# Packing two helices against a mixed greasy and charged face of a MarR family regulator

The target is a MarR family EPS-associated transcriptional regulator from Burkholderiales. MarR family proteins are typically DNA-binding regulators built around a winged helix fold. The site poses a mixed problem: oily side chains lie close to acidic, basic and hydroxyl-bearing ones, so a binder must cover the grease without leaving charges badly matched. The binder is a 70-residue minibinder.

Target sequence: MHRDETDLQVLRQLFATPDDSQRALAARLGISVGKLNYCLQALIAKGWVKVNNFRHSNNKLAYTYLLTTRGMHAKFSLTRSFIERKEEEFEALQIEIRDLKRELEAAGIGRDSPPFDESIETSTGRFFRNTEEPTSHADDHLSLLGKA

Starting binder sequence: MVIMFVHYAGEFASYLLAGDFDRAEFWLNITEEVVNDMAEEAGEDDEEAKRLIREHRRTLADLREIHRRQ

All structures here are computed models, and every stated effect on binding comes from a calculated interface score, not from a laboratory measurement.

## The site and the starting design

On the target, Phe15 and Leu66 offer hydrophobic surface, Asp19 is acidic, Lys50 is basic, and Thr69, Met72 and His73 line a helix. In the starting model, the binder's helix 1 runs near the target's Phe15, with Tyr15 hydrogen-bonded to the target's Asp19. The binder's helix 2 crosses the target's strands: Phe26 and Ile30 cover hydrophobic surface, Arg23 pairs with the target's Asp19, and Glu33 pairs with the target's Lys50. This design is the first current lead.

## Helix 2 across the strands

The first variant carries F26M, in the middle of the binder's helix 2. It is less likely to bind, by the model, and the current lead stays. Phe26 lies against the target's Asn52, Phe54 and Thr64; with Met26 the model settles on no reliable arrangement. A plausible reason is the loss of the aromatic ring, which offers a broad, flat surface to this patch.

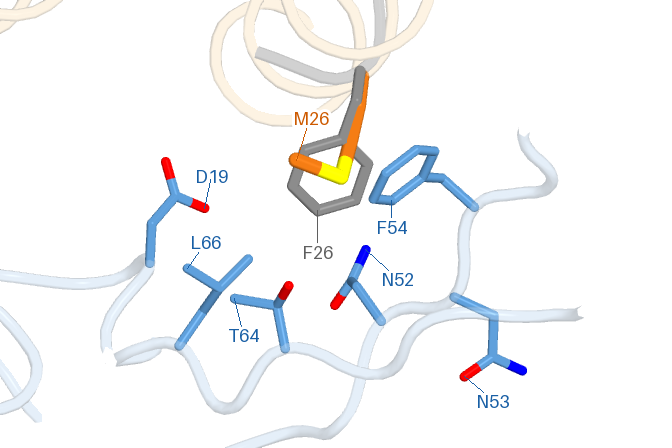
The F26M mutation, with the old side chain in gray, the new one in orange and the target's Asn52, Phe54, Thr64 and Leu66 among the residues in blue, the variant laid onto the earlier design's pose. Each close-up shows one of several predicted models, with close polar atoms joined by dashes; a bond that most other predictions lack is treated as absent in the text.

Next comes Y15F + F26L on the same lead. This pair also falls behind in the prediction, and neither mutation is kept. Y15F removes the hydroxyl that bonds to the target's Asp19, while F26L again takes the ring away from the target's Asn52, Phe54 and Thr64. The binding pose is again uncertain. Either loss could contribute, and the pair cannot separate them.

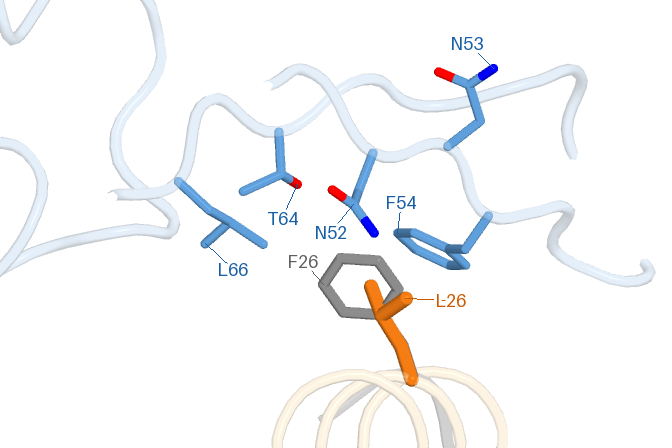
The F26L mutation, with the target's Asn52, Phe54, Thr64 and Leu66 among the residues drawn, the variant laid onto the earlier design's pose.

V34A trims a side chain further along the binder's helix 2. Its predicted effect is negative, so Val34 remains. Val34 has no steady contact with the target, and the variant yields no dependable pose, so the contacts do not explain the drop. The smaller side chain might loosen packing inside the binder, but that is only a guess.

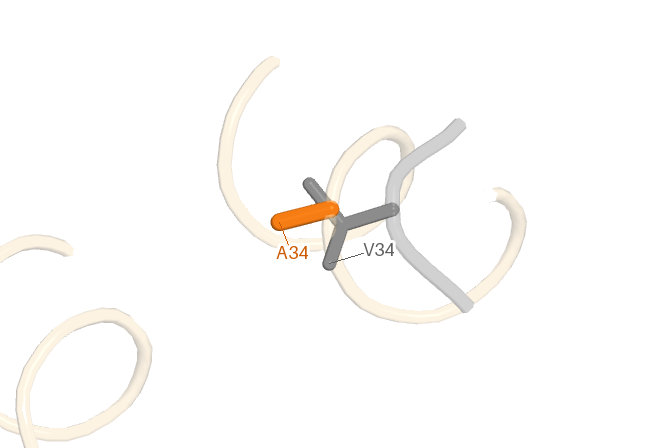
The V34A mutation, with no target residue close enough to be drawn.

The following variant joins D22Y + I30V, both on the binder's helix 2. Predicted affinity increases, and this variant becomes the current lead. Asp22 had touched the target's His56 and hydrogen-bonded to the backbone of Ser57; Tyr22 instead lies against the target's His56 and Asn58. At position 30, Ile30 touched the target's Asn52 and Leu66, while Val30 keeps only Leu66.

The whole binder also shifts. Tyr8 gains a hydrogen bond to the backbone of the target's Phe15, and the binder's Glu11 no longer sits near the like-charged Asp19 of the target. In exchange, the bonds from Tyr15 and Arg23 to that Asp19 disappear. Relief of the acidic clash may help, but the pair alone does not show which mutation matters.

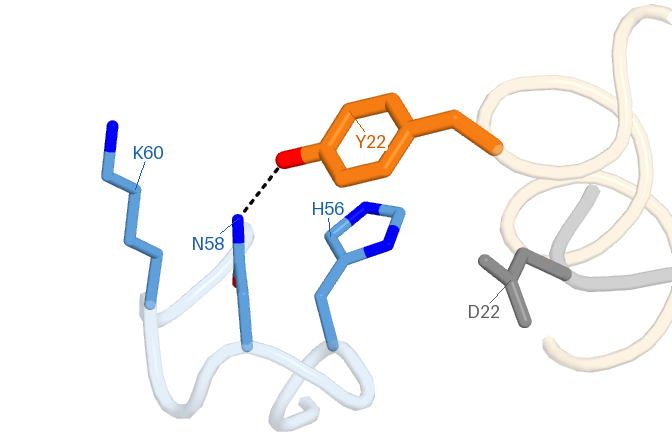
The D22Y mutation beside the target's His56, Asn58 and Lys60, the old binder laid onto the new pose.

## The Pro18–Asp19 loop and the binder's far helix

On this new lead, Y8F + W27N is far less likely to bind, by the model, and is dropped. Tyr8, on the binder's helix 1, contacts the target's Phe15 and Pro18 and bonds to the backbone of Phe15; Phe8 cannot make that bond through a hydroxyl. Trp27, on helix 2, covers the target's Pro18 and Asp19, where Asn27 offers a smaller, polar side chain. No trustworthy pose emerges. Both changes remove something useful, so the blame stays shared.

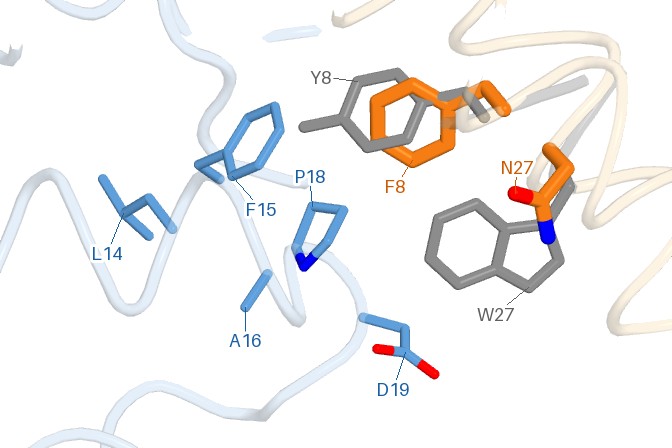
The Y8F and W27N mutations near the target's Phe15, Pro18 and Asp19, the variant laid onto the earlier design's pose.

Y22D then returns position 22 to aspartate while keeping Val30. The prediction is essentially level, and the current lead keeps Tyr22. Contacts with the target's His56 and Asn58 give way to a hydrogen bond from Asp22 to the backbone of Ser57. The pose moves too: Tyr15 regains its bond to the target's Asp19, while Tyr8 loses its bond to the backbone of Phe15. These gains and losses may roughly cancel.

The comparison also informs the earlier pair. With aspartate back and Val30 retained, the design scores about as well as the lead, which suggests that I30V accounts for much of that gain.

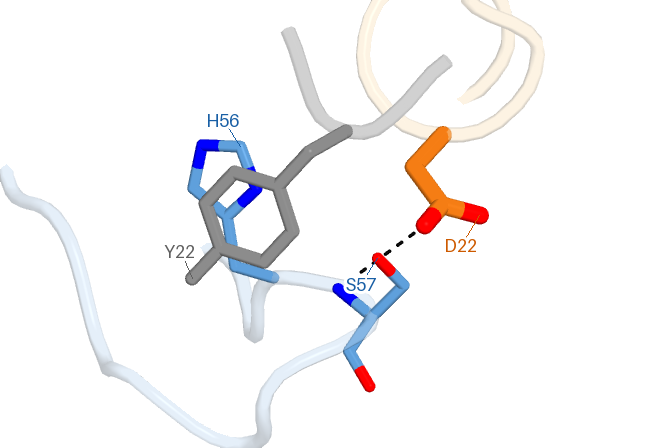
The Y22D mutation beside the target's His56 and Ser57, the old binder laid onto the new pose.

H56S changes the binder's own His56, on its helix 3, not the target's His56. The variant falls far behind in the prediction, and the histidine stays. This residue has no steady contact with the target, and the pose becomes unreliable once it is replaced. The interface contacts offer no explanation for so large a loss.

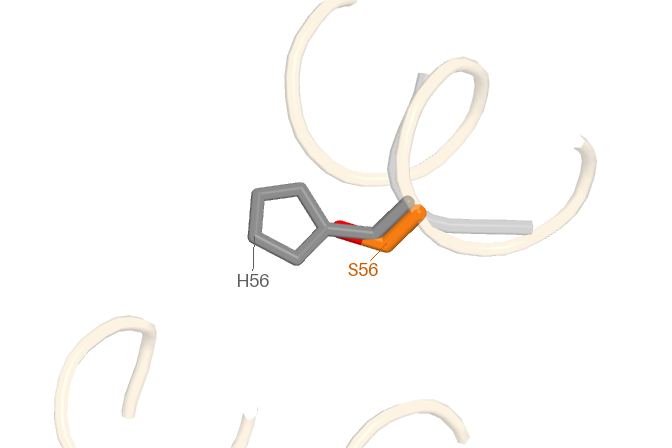
The H56S mutation on the binder, with no target residue close enough to be drawn, the variant laid onto the earlier design's pose.

E11A removes an acidic side chain from the binder's helix 1. It comes out ahead in the prediction and becomes the current lead. Neither Glu11 nor Ala11 holds a steady contact with the target in this pair of models; the one listed gain is distant, with the binder's Glu41 now touching the target's Arg70. Losing a negative charge on the side of the binder that can approach the target's acidic Asp19 may help, though the contacts do not establish it.

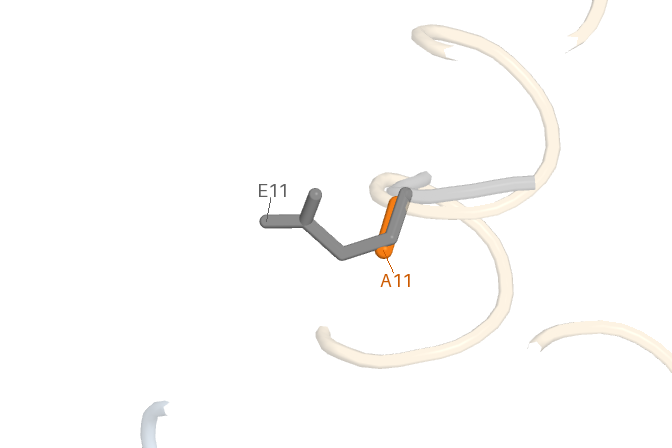
The E11A mutation, with no target residue close enough to be drawn.

## From the Ser57 edge to the Thr69–His73 helix

E25L, on the binder's helix 2, sharply decreases predicted affinity and is not carried forward. Glu25 touches the target's Phe54, His56 and Ser57, and hydrogen-bonds to both the side chain and the backbone of Ser57. Leu25 keeps no steady contact. Neighbors partly compensate, with Phe26 reaching the target's His56 and Val30 reaching Phe54, but Asn29 loses its bond to the target's Asn52. The likely reason is that leucine cannot replace glutamate's hydrogen bonds at this polar edge.

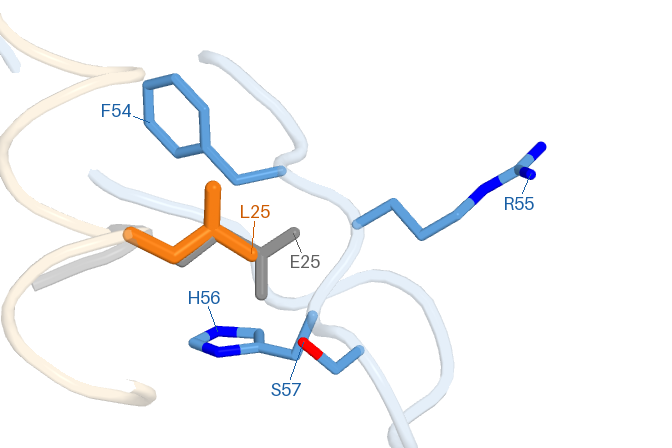
The E25L mutation beside the target's Phe54, Arg55, His56 and Ser57.

M1F + M38Q alters the binder's first residue and a position late in its helix 2. The pair is far less likely to bind, by the model, so both methionines remain. Their contacts are slight to begin with: Met1 grazes the target's Thr69 and Met72, and Met38 grazes Thr69. The variant has no reliable pose. Such light contacts do not account for the size of the drop, and the two mutations cannot be told apart.

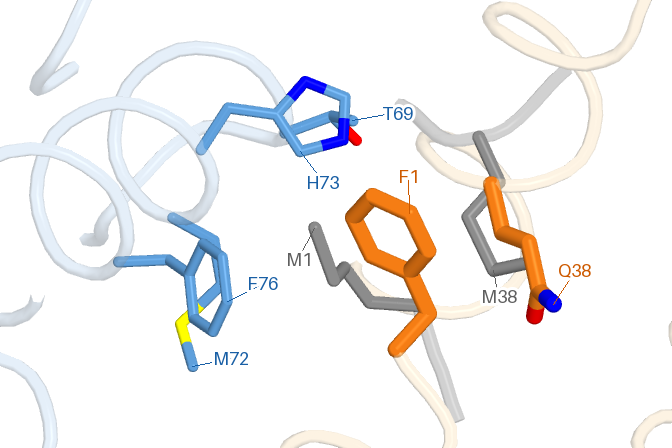
The M1F and M38Q mutations near the target's Thr69, Met72, His73 and Phe76.

W27V revisits the binder's position 27 with a small hydrophobic side chain. The predicted effect is positive, and this variant takes over as the current lead. Trp27 lay against the target's Pro18 and Asp19; Val27 instead meets Leu66. The pose shifts, bringing Met4 onto the target's Thr68 and Thr69 and Tyr8 onto Leu66, while Tyr8 gives up Pro18 and its bond to the backbone of Phe15. A compact, oily side chain may let the binder settle better against the target's leucine than bulky tryptophan does.

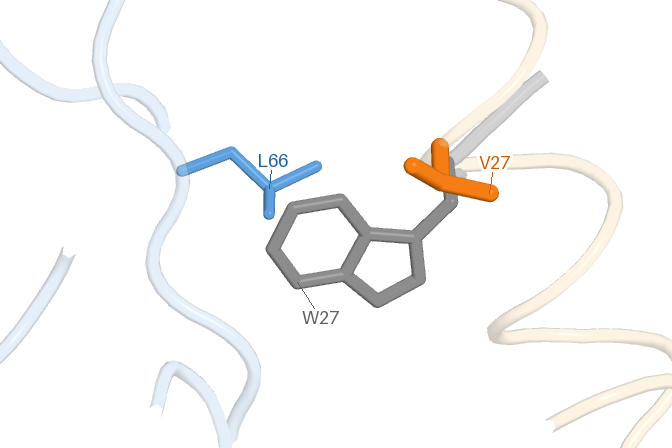
The W27V mutation beside the target's Leu66, the old binder laid onto the new pose.

M4K places a positive charge on the binder's helix 1. It falls far behind in the prediction, and Met4 stays. That methionine spans the target's Leu67, Thr68, Thr69 and Met72, whereas Lys4 leaves the pose unsettled. A charged end is probably costly to bury against the oily parts of this surface.

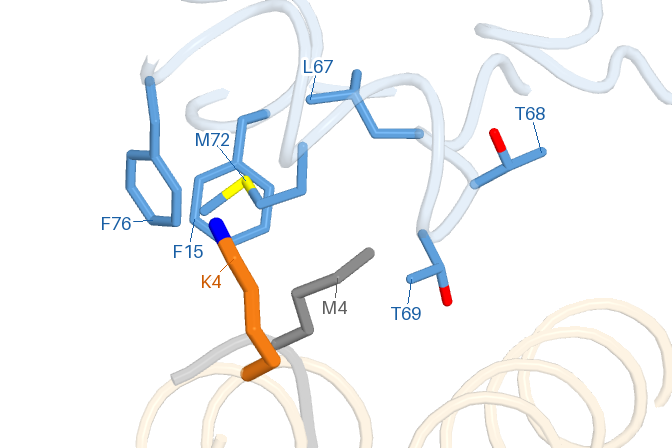
The M4K mutation near the target's Phe15, Leu67, Thr69 and Met72, the variant laid onto the earlier design's pose.

M4V keeps the same position hydrophobic but shortens it. Predicted affinity again decreases strongly, and the current lead is unchanged. Val4 touches the target's Phe15 and Met72 but loses Leu67, Thr68 and Thr69. Nearby, Met1 loses Thr69 and Ile3 loses Phe15, even as Glu41 gains a hydrogen bond to the target's His73. Valine is probably too short to cover what methionine covers.

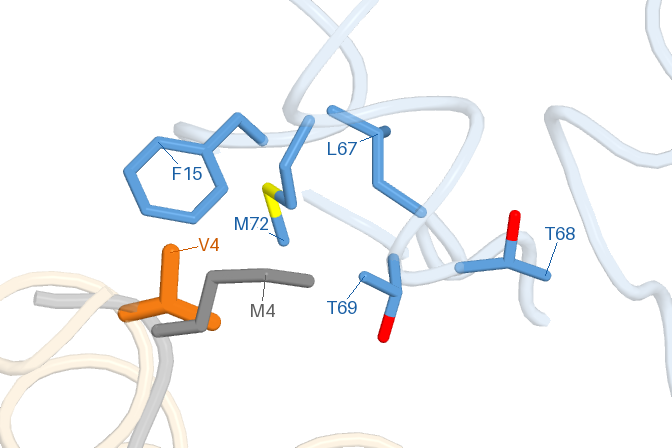
The M4V mutation beside the target's Phe15, Leu67, Thr68, Thr69 and Met72.

## The two ends of helix 2

Y22D is tried again, now with Ala11 and Val27 in place. This time it is more likely to bind, by the model, and becomes the current lead. Both Tyr22 and Asp22 touch the target's Phe54, so the local contact hardly changes. The listed gain lies elsewhere, in a hydrogen bond between the binder's Glu41 and the target's His73. That bond may contribute, but the contacts do not show how position 22 would bring it about. The same mutation was neutral earlier, so its value appears to depend on the surrounding design.

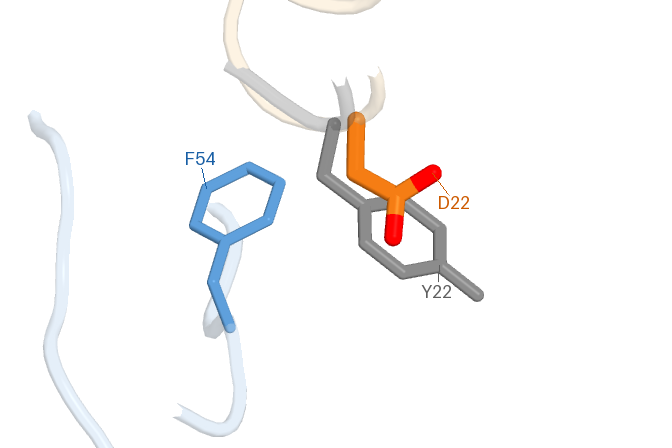
The Y22D mutation beside the target's Phe54.

E41Y, toward the other end of the binder's helix 2, is much less likely to bind, by the model. Glu41 therefore stays. Its hydrogen bond to the target's His73 has no confirmed replacement, because the tyrosine variant gives no dependable pose. Losing the acidic group that suits histidine is a reasonable explanation.

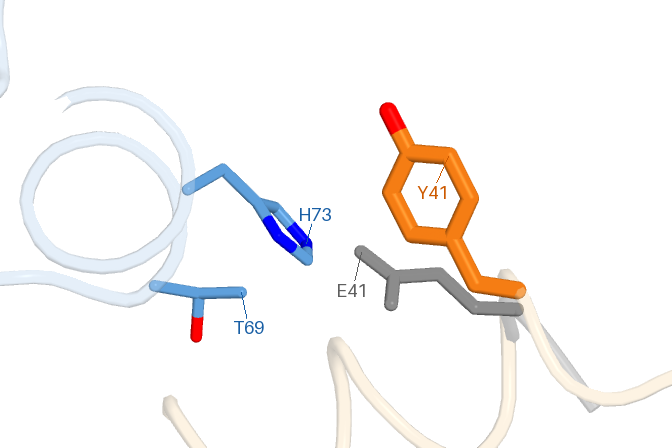
The E41Y mutation near the target's Thr69 and His73, the variant laid onto the earlier design's pose.

V30I + E41F comes next, and it too lands behind in the prediction, leaving the current lead in place. Ile30 keeps the target's Leu66 and adds Lys50, so more contact at this position does not rescue the variant. Phe41 has no steady contact and loses the bond to the target's His73. That loss may weigh against the design, though the share owed to each mutation remains unknown.

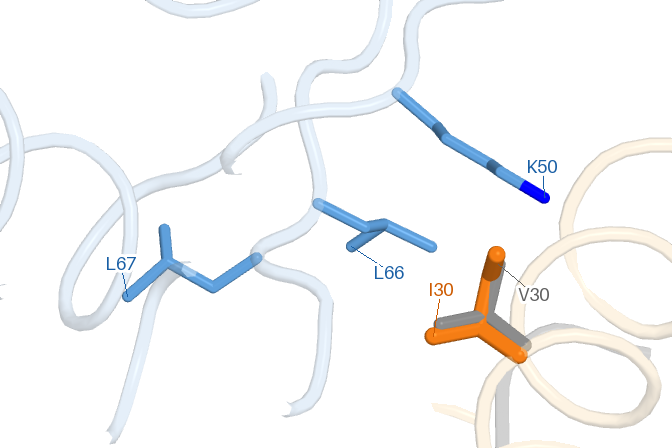
The V30I mutation beside the target's Lys50, Leu66 and Leu67.

## The overall best and what this target wants

The best design is the variant that restored Asp22. Relative to the start it carries E11A + W27V + I30V, and its predicted binding is far better.

Final binder sequence: MVIMFVHYAGAFASYLLAGDFDRAEFVLNVTEEVVNDMAEEAGEDDEEAKRLIREHRRTLADLREIHRRQ

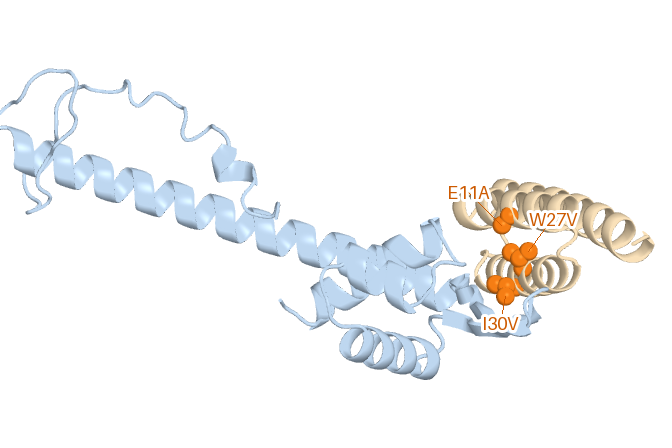
The whole final complex, with the target in pale blue, the binder in pale orange and the side chains that differ from the start as orange spheres.

The predictions favor a long, flexible hydrophobic side chain at the binder's position 4. Methionine reaches the target's Phe15, Leu67, Thr68, Thr69 and Met72; both a charged lysine and a shorter valine score far worse. At position 26, they favor phenylalanine over the target's strands. Methionine alone loses ground there, and leucine does so alongside Y15F.

Positions 27 and 30 face the target's Leu66, and compact valine serves well at both. The case is direct for W27V. For I30V it rests on comparing variants, and the later loss with isoleucine is shared with E41F. Polar asparagine at 27 fares badly, but only together with Y8F.

The edges call for polar partners. Glu25 suits the target's Ser57, and leucine there is strongly disfavored. Glu41 can bond to the target's His73, and tyrosine there is also strongly disfavored; phenylalanine loses the bond too, within a losing pair. In the final model, Arg23 pairs with the target's Asp19 and Glu33 with Lys50, sensible charge matches that were never varied. Near that same Asp19, an extra acid at position 11 is best avoided, since alanine scores better. Aspartate at 22 is favored only in the later setting.

Finally, contacts are not the whole story. V34A and the binder's H56S both lose ground without any steady target contact to blame, so the predictions favor leaving those residues alone as well.